Interviewer: What is the target, and where does the binder sit?

Designer: It is human colipase, the cofactor of pancreatic lipase. The site consists mostly of loops, including the N-terminus, plus a short stretch of helix. Every structure and outcome here is a computational prediction, not an assay result.

Interviewer: The target sequence is: GIIINLENGELCMNSAQCKSNCCQHSSALGLARCTSMASENSECSVKTLYGIYYKCPCERGLTCEGDKTIVGSITNTNFGICHDAGRSKQ

The starting binder, with 63 residues and three helices, is: SNSSSALEEFEEMLRENPEEMREMYERKLELGKRTGLLSEKDLREIERMIRSMDEFMEEERQR

The two are predicted to dock like this:
């Protein structure tokens, strides 16, 4: 059966397998590993490619903000930096 | 969370392209062994993934 609830650092094929809900690309042979959601001021992505993120999405309460007019060298992803987009009031 | 819908989508991806997914990880395993780019731990993890896919597909054939 399919392995689920993988810990950070473990190899994954899809974000659904990770306890963190993020399976992020590694540089070694195109492998991906379970990784924590992106913290404030860290790089982030908003979409997966076949269930794998290039960079993990932002932790809860943050928004992945980037320059959408020029981000296009990697298809099917929007890249940014995690920022607190005004959730402090609500 | 690892909601049932996210896991179901992953499982459907595997059903659609099981041999392609398996071959991709087999190639990574072989290349990792030949090049020395992957640790012994990494190789075992890839082998575990391949076994997990084989088990999933065997379970699907039994339905």
């Amino acid at each position: 059966g399919i392995i689920i609830n993988l810990e950070n650092g473990e190899l994954c094929m899809n974000s659904a397998q990770c306890k963190s809900n993020c399976c992020q690309h590694s540089s070694a042979l195109g492998l991906a590993r379970c990784t924590s959601m992106a913290s404030e001021n860290s790089e982030c992505s908003v979409k997966t490619l076949y269930g794998i993120y290039y960079k993990c999405p932002c932790e809860r309460g943050l928004t992945c903000e980037g320059d959408k007019t020029i981000v296009g060298s990697i298809t099917n992803t929007n890249f940014g930096i995690c920022h607190d987009a005004g959730r402090s009031k609500q | 969370s690892n909601s049932s819908s996210a896991l179901e989508e992953f499982e459907e991806m595997l059903r659609e392209n099981p041999e392609e997914m398996r071959e991709m990880y087999e190639r990574k395993l072989e290349l990792g062994k030949r090049t020395g780019l992957l640790s012994e731990k990494d190789l075992r993890e890839i082998e575990r993934m391949i076994r997990s896919m084989d088990e999933f597909m065997e379970e699907e054939r039994q339905r």

Each round modifies the working design, the best so far. Should A6P with M49Q be adopted or avoided?

Designer: Adopted; predicted binding improves, making this the working design. In helix 3, Met49 lies against target Leu11, Cys12 and Met13. Gln49 still touches that leucine and methionine but adds hydrogen bonds to the target's Leu11 backbone and Gln17. Those plausibly help, since Pro6, like alanine, only grazes target Ala16, though neither mutation is isolated.

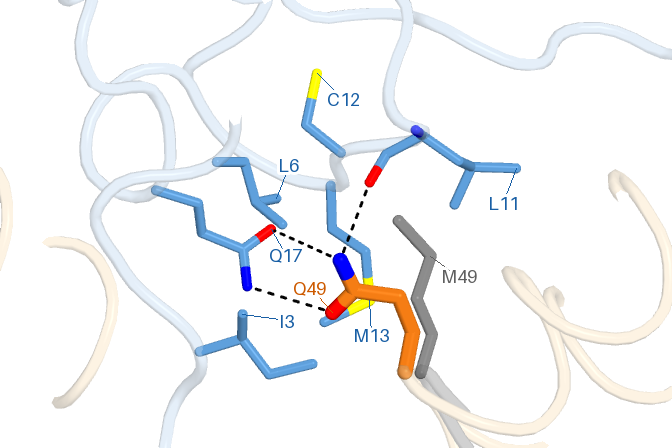
M49Q near target Leu11, Met13 and Gln17, with the old side chain gray, the new one orange and target residues blue. Each close-up shows one of several predicted models, with close polar atoms joined by dashes; the text follows the consensus of the predictions, so the two can differ.

Interviewer: Does P6E with I46L strengthen or weaken the complex?

Designer: Neither, by prediction, so the working design stays. Glu6 remains at the interface's edge. Leu46 keeps isoleucine's contact with target Leu31 but loses target Leu11, while new contacts from binder Asn2 and Tyr25 may compensate.

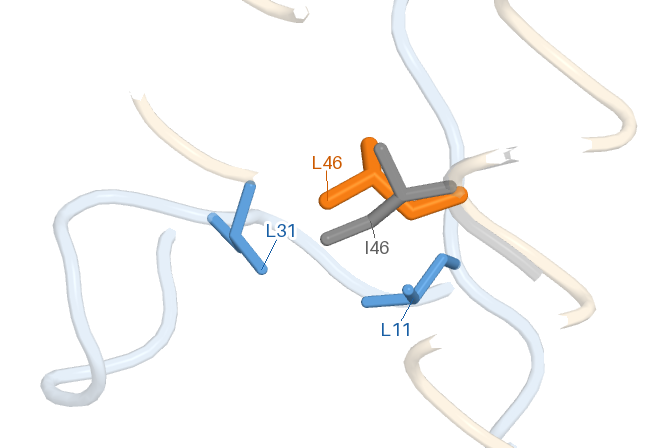
I46L beside target Leu11 and Leu31.

Interviewer: Is the P6V, Y25F, E45A variant expected to keep, gain or lose binding?

Designer: It is likely to lose binding. Val6 meets target Ala16, and Phe25 preserves tyrosine's contact with target Met13. Ala45 still touches target Leu11 but cannot form glutamate's salt bridge with target Arg33, a possible cause.

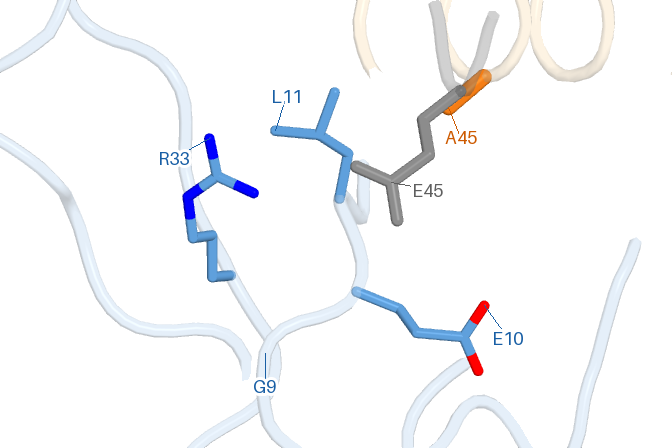
E45A near target Glu10, Leu11 and Arg33.

Interviewer: Gain, loss or no change from S52L with M53F?

Designer: A large predicted loss. In helix 3, Ser52 hydrogen-bonds to the backbone of target Gly1 and Ile3, and Met53 rests on target Met13. The bulkier pair may not fit, but the variant has no reliable placement to inspect.

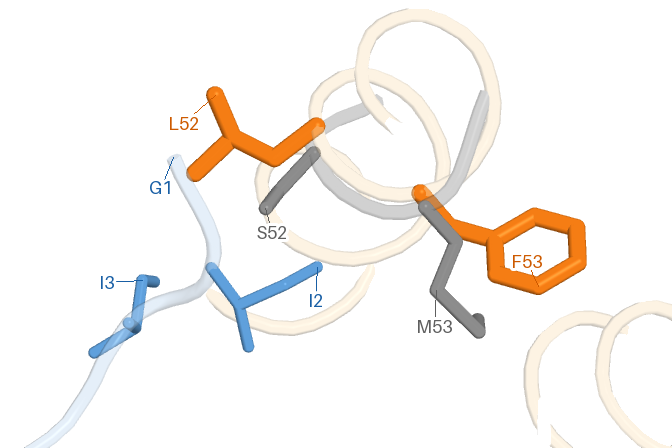
S52L and M53F with target Gly1, Ile2 and Ile3, the old binder overlaid on the new pose.

Interviewer: Does K28I with E55N enhance affinity over the working design?

Designer: No, computed affinity is diminished. Ile28 in helix 2 still touches target Leu31 but lacks lysine's hydrogen bond to the target Leu29 backbone. Asn55 loses glutamate's bond to target Gly1. Either loss could matter.

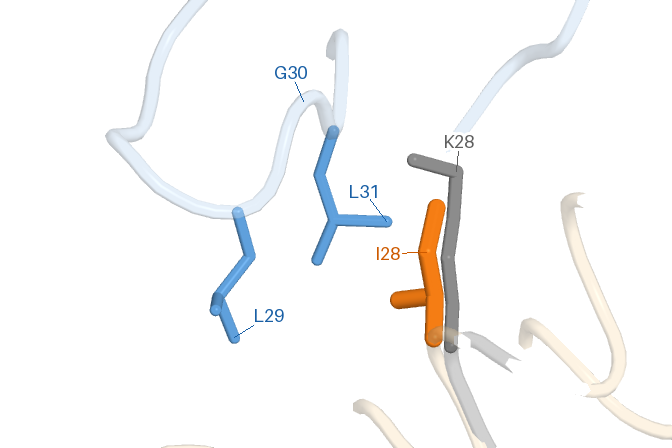
K28I beside target Leu29, Gly30 and Leu31.

Interviewer: Is the L7Q, S52W variant predicted to bind more strongly?

Designer: No, it appears to bind far more weakly, and its position is uncertain. It replaces Leu7, which covers target Ile2 and Ile4, and again removes the hydrogen-bonding Ser52. Tryptophan may crowd the target's N-terminus.

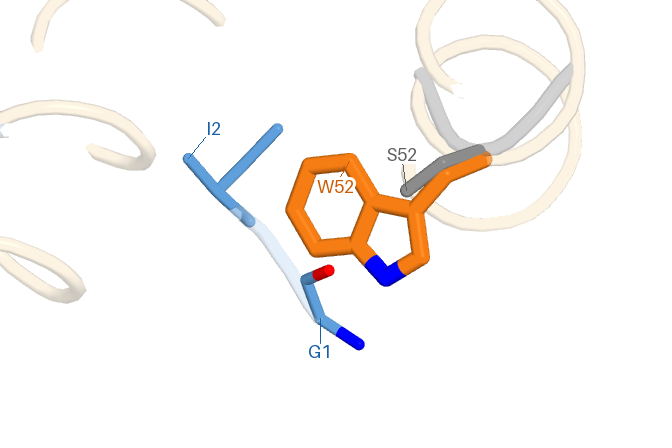
S52W with target Gly1 and Ile2, the old binder overlaid on the new pose.

Interviewer: Should the combination M13F, E45Q and Q49M be adopted or avoided?

Designer: It is predicted to be neutral, so the working design stands. Phe13 touches target Tyr50, as methionine does. Met49 trades glutamine's hydrogen bonds for packing. Gln45 loses the salt bridge to target Arg33, but removes a like charge near target Glu10 and bonds to the target Leu11 backbone. These effects may cancel.

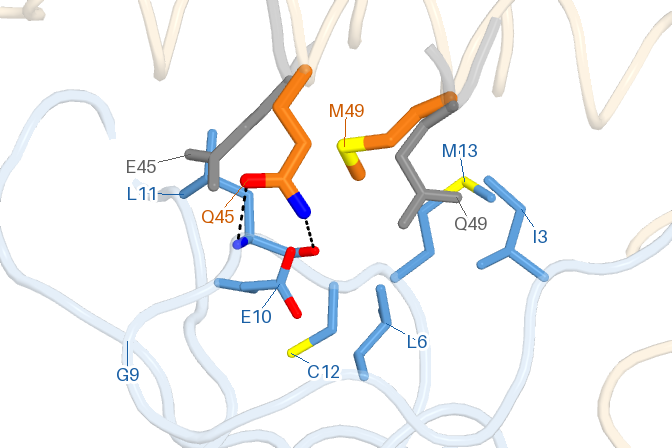
Q49M and E45Q near target Glu10, Leu11, Cys12 and Met13.

Interviewer: Do F10Q, L38F and S52Q together strengthen or weaken the complex?

Designer: They greatly weaken the modelled complex, leaving no trustworthy arrangement. Phe10 normally spans target Ile2, Met13, Asn14 and Gln17, while Leu38 covers target Leu29 and Leu31. Replacing Ser52 is a recurring suspect, though always accompanied by other mutations.

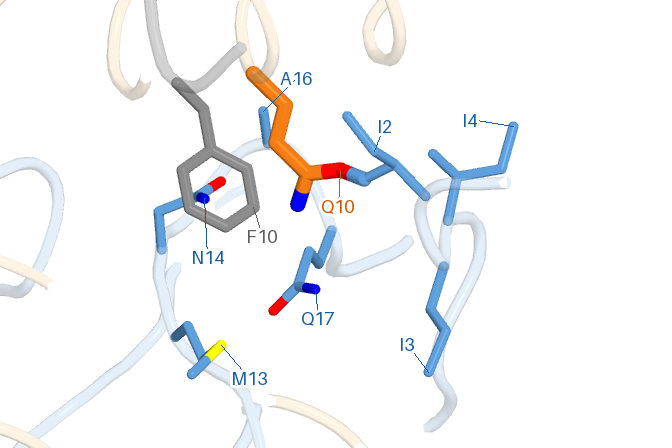
F10Q with target Ile2, Met13, Asn14 and Gln17.

Interviewer: Would you expect I46L with Q49F to keep, gain or lose binding?

Designer: A large loss is expected. Leu46 leaves target Leu31 and scarcely reaches target Leu11. Phe49 contacts target Cys12, Met13 and Gln17 without glutamine's hydrogen bonds. Binder Ser52 also loses its bonds, suggesting that the ring disturbs how helix 3 sits.

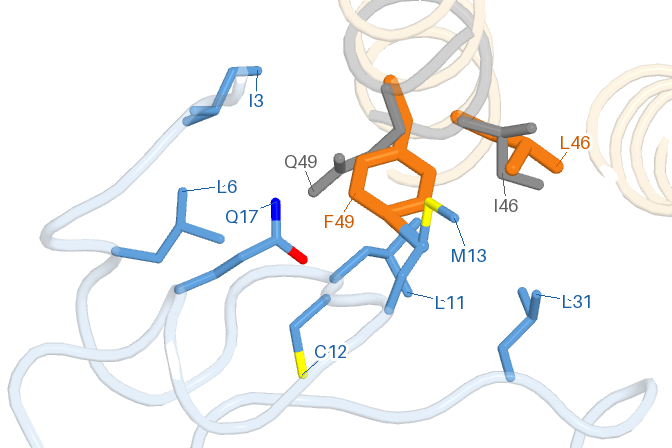
Q49F and I46L near target Leu11, Met13, Gln17 and Leu31.

Interviewer: Gain, loss or no change from K28M with L38V?

Designer: A predicted loss. Met28 gives up the hydrogen bond to target Leu29, and both new side chains merely brush the target loop carrying Leu29 and Leu31. Binder Leu31 and Ile46 lose contact there too, suggesting a looser hold.

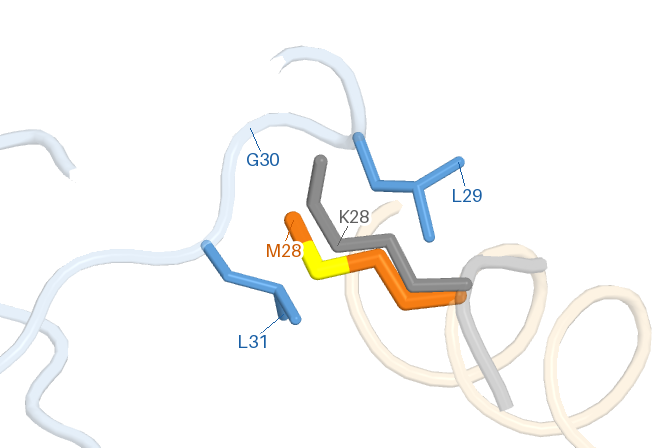
K28M beside target Leu29, Gly30 and Leu31.

Interviewer: Does L7E with M13F enhance affinity over the working design?

Designer: No, predicted affinity is comparable, and neither is kept. In helix 1, Glu7 retains target Ile2 but loses Ile4, while Phe13 reaches target Asn14 as well as Tyr50, perhaps an even trade.

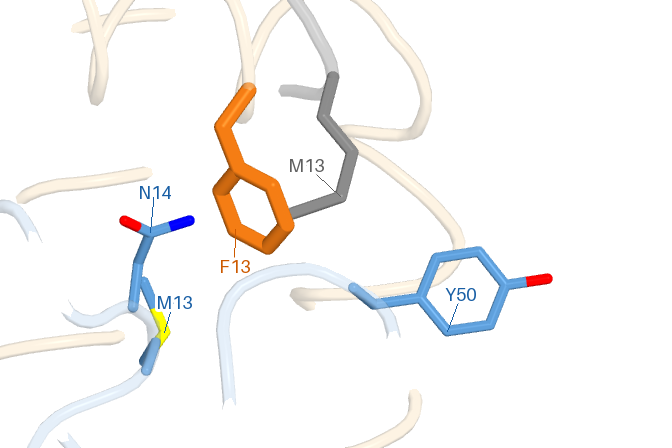
Binder M13F near target Met13, Asn14 and Tyr50.

Interviewer: Is the F10L, L37V variant predicted to bind more strongly?

Designer: No, it appears to bind more weakly. Val37, in a binder loop, meets target Leu29 more closely than leucine does. However, Leu10 keeps only target Asn14 and Gln17, and losing the hydrophobic contacts with target Ile2 and Met13 probably costs more.

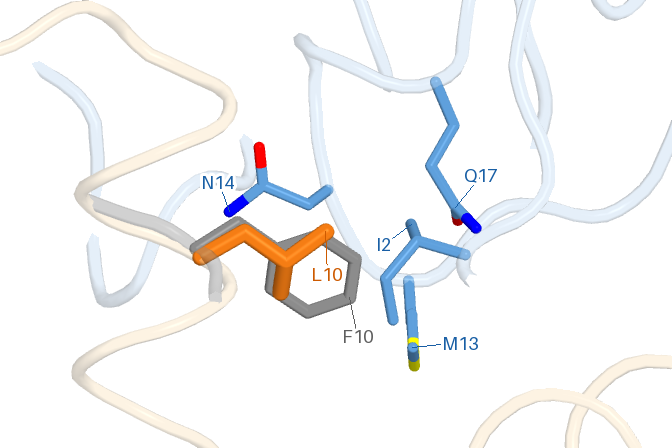
F10L near target Ile2, Met13, Asn14 and Gln17.

Interviewer: Should the combination L7K, F10M and M13F be adopted or avoided?

Designer: Adopted; it slightly boosts predicted binding and becomes the working design. Flexible Met10 keeps target Ile2, Asn14 and Gln17, exchanging target Met13 for Ala16. Lys7 holds target Ile2 but loses Ile4, and Phe13 adds target Asn14. Binder Glu9 and Glu11 also gain contacts, so the benefit may be spread along helix 1.

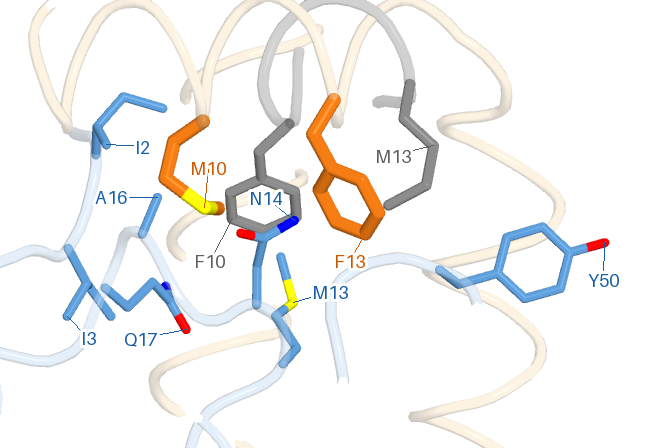
F10M and M13F near target Ile2, Asn14, Ala16, Gln17 and Tyr50.

Interviewer: Do D42Q, R48F and Q49F strengthen or weaken the complex?

Designer: They weaken it sharply in the prediction. Gln42 touches target Leu11 but loses aspartate's salt bridge to target Arg33. Phe48, like arginine, lies on target Ile3. Phe49 packs more broadly but forfeits glutamine's hydrogen bonds. Added hydrophobic contact apparently cannot replace these polar links.

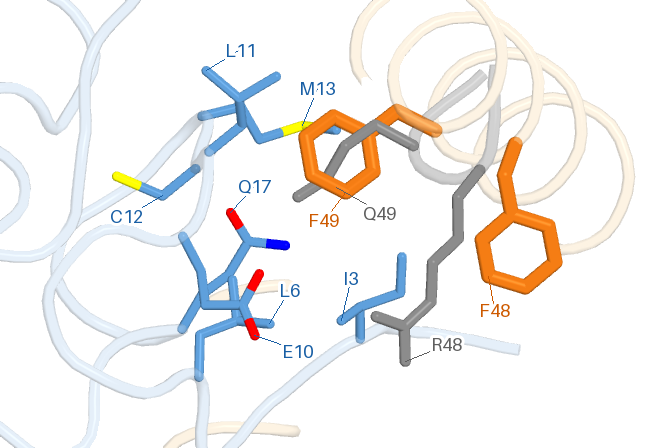
Q49F and R48F near target Ile3, Leu11, Cys12 and Met13.

Interviewer: Is P6M with G32L expected to keep, gain or lose binding?

Designer: It is likely to lose a great deal. Pro6 and Gly32 hardly reach the target, whereas Met6 meets target Ala16 and Asn21, and Leu32 meets target Leu29 and Leu31. Helix 1 contacts rearrange, but that does not clearly explain so large a drop.

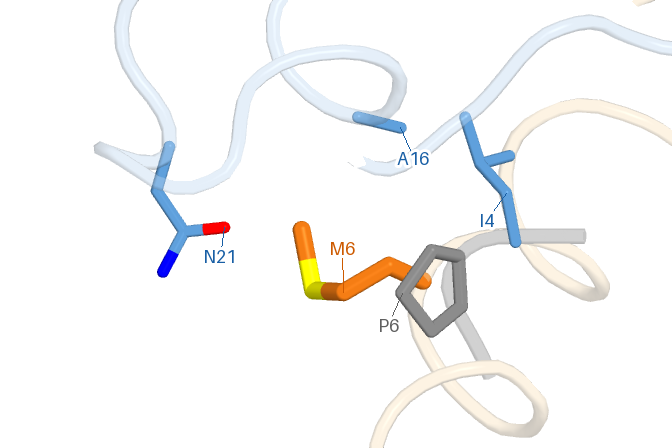
P6M near target Ile4, Ala16 and Asn21.

Interviewer: Gain, loss or no change from L38I with Q49T?

Designer: A computed loss. Ile38 preserves leucine's contacts with target Leu29 and Leu31. Thr49 still touches target Met13 but seems too short for glutamine's hydrogen bonds to target Leu11 and Gln17, the likelier cause.

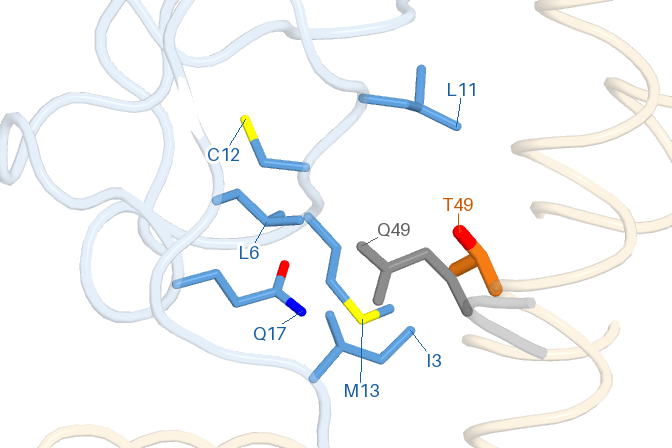
Q49T near target Leu11, Met13 and Gln17.

Interviewer: Does the M10F, F13M, Q49M variant show enhanced affinity over the working design?

Designer: No, predicted affinity is greatly diminished. All three restore starting residues. Phe10 exchanges target Ala16 for target Met13, binder Met13 loses target Asn14, and Met49 packs without hydrogen bonding. Since Q49M also appears in a neutral round, its cost may depend on the accompanying mutations.

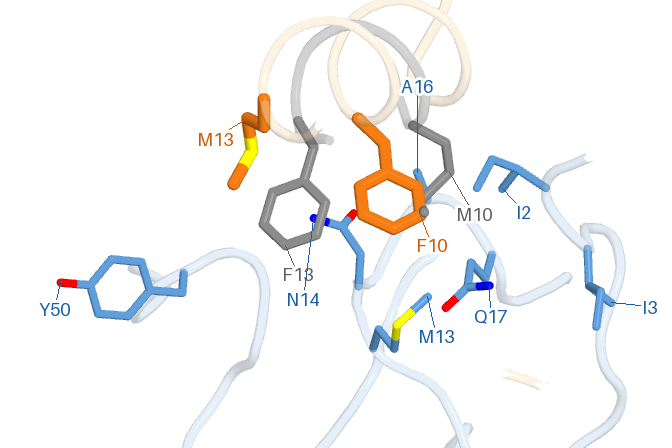
M10F and F13M near target Ile2, Met13, Asn14, Ala16 and Tyr50.

Interviewer: Is the Y25W, M53I variant predicted to bind more strongly?

Designer: Yes, it appears to bind slightly more strongly, and becomes the working design. Trp25's larger ring reaches from helix 2 to target Cys12 as well as Met13, and Ile53 preserves contact with target Met13. Binder Lys28 adds a hydrogen bond to the target Gly30 backbone, while Phe13 moves from target Tyr50 to Met13. Fuller coverage there may help, though the mutations share the credit.

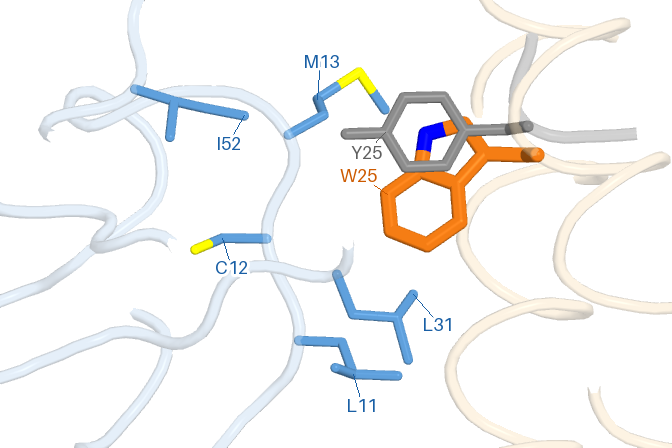
Y25W near target Leu11, Cys12 and Met13.

Interviewer: Should P6A with K28W be adopted or avoided?

Designer: Avoided; predicted binding drops. Ala6 touches target Ile4 just as proline does. Trp28 retains target Leu31 but loses lysine's hydrogen bonds to the backbone of target Leu29 and Gly30, a plausible cause that echoes the other Lys28 replacements.

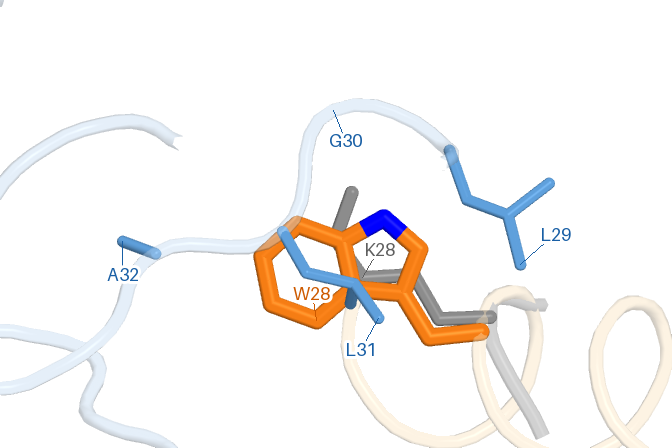
K28W beside target Leu29, Gly30 and Leu31.

Interviewer: Which design is best overall?

Designer: The one carrying A6P, L7K, F10M, M13F, Y25W, M49Q and M53I. It is predicted to bind far better than the start, with a confidently modelled interface.

Its sequence is: SNSSSPKEEMEEFLRENPEEMREMWERKLELGKRTGLLSEKDLREIERQIRSIDEFMEEERQR

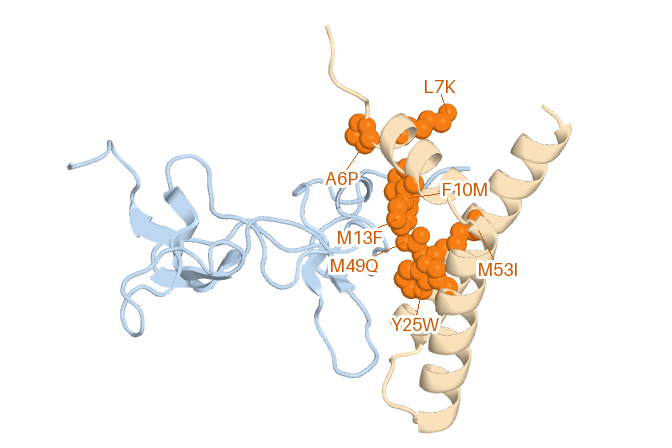
The final complex, with the target pale blue, the binder pale orange and side chains that differ from the start as orange spheres.

Interviewer: What does this target want from a binder?

Designer: The predictions favor hydrophobic coverage combined with hydrogen bonds to exposed loop backbone. Because every round combines mutations, the preferences at single positions are inferences.

For packing, they favor binder Met10, Phe13, Trp25 and Ile53 around target Met13. Position 10 seems to need a hydrophobic side chain that also reaches target Ile2, as methionine and phenylalanine do. Binder Phe56 covers that isoleucine too, while binder leucines 31, 37 and 38 cover target Leu29.

For polar contacts, they favor glutamine at 49, long enough to bridge the target's Leu11 backbone and Gln17, and lysine at 28, donating hydrogen bonds to the backbone of target Leu29 and Gly30. Small Ser52 and acidic Glu55 suit the target's N-terminus, and Asp42 pairs with target Arg33.

They disfavor variants with larger residues at 52, phenylalanine or threonine at 49, leucine or glutamine at 10, or hydrophobic replacements for Lys28. Extra packing alone is no assurance of better predicted binding, especially when it costs a hydrogen bond or salt bridge.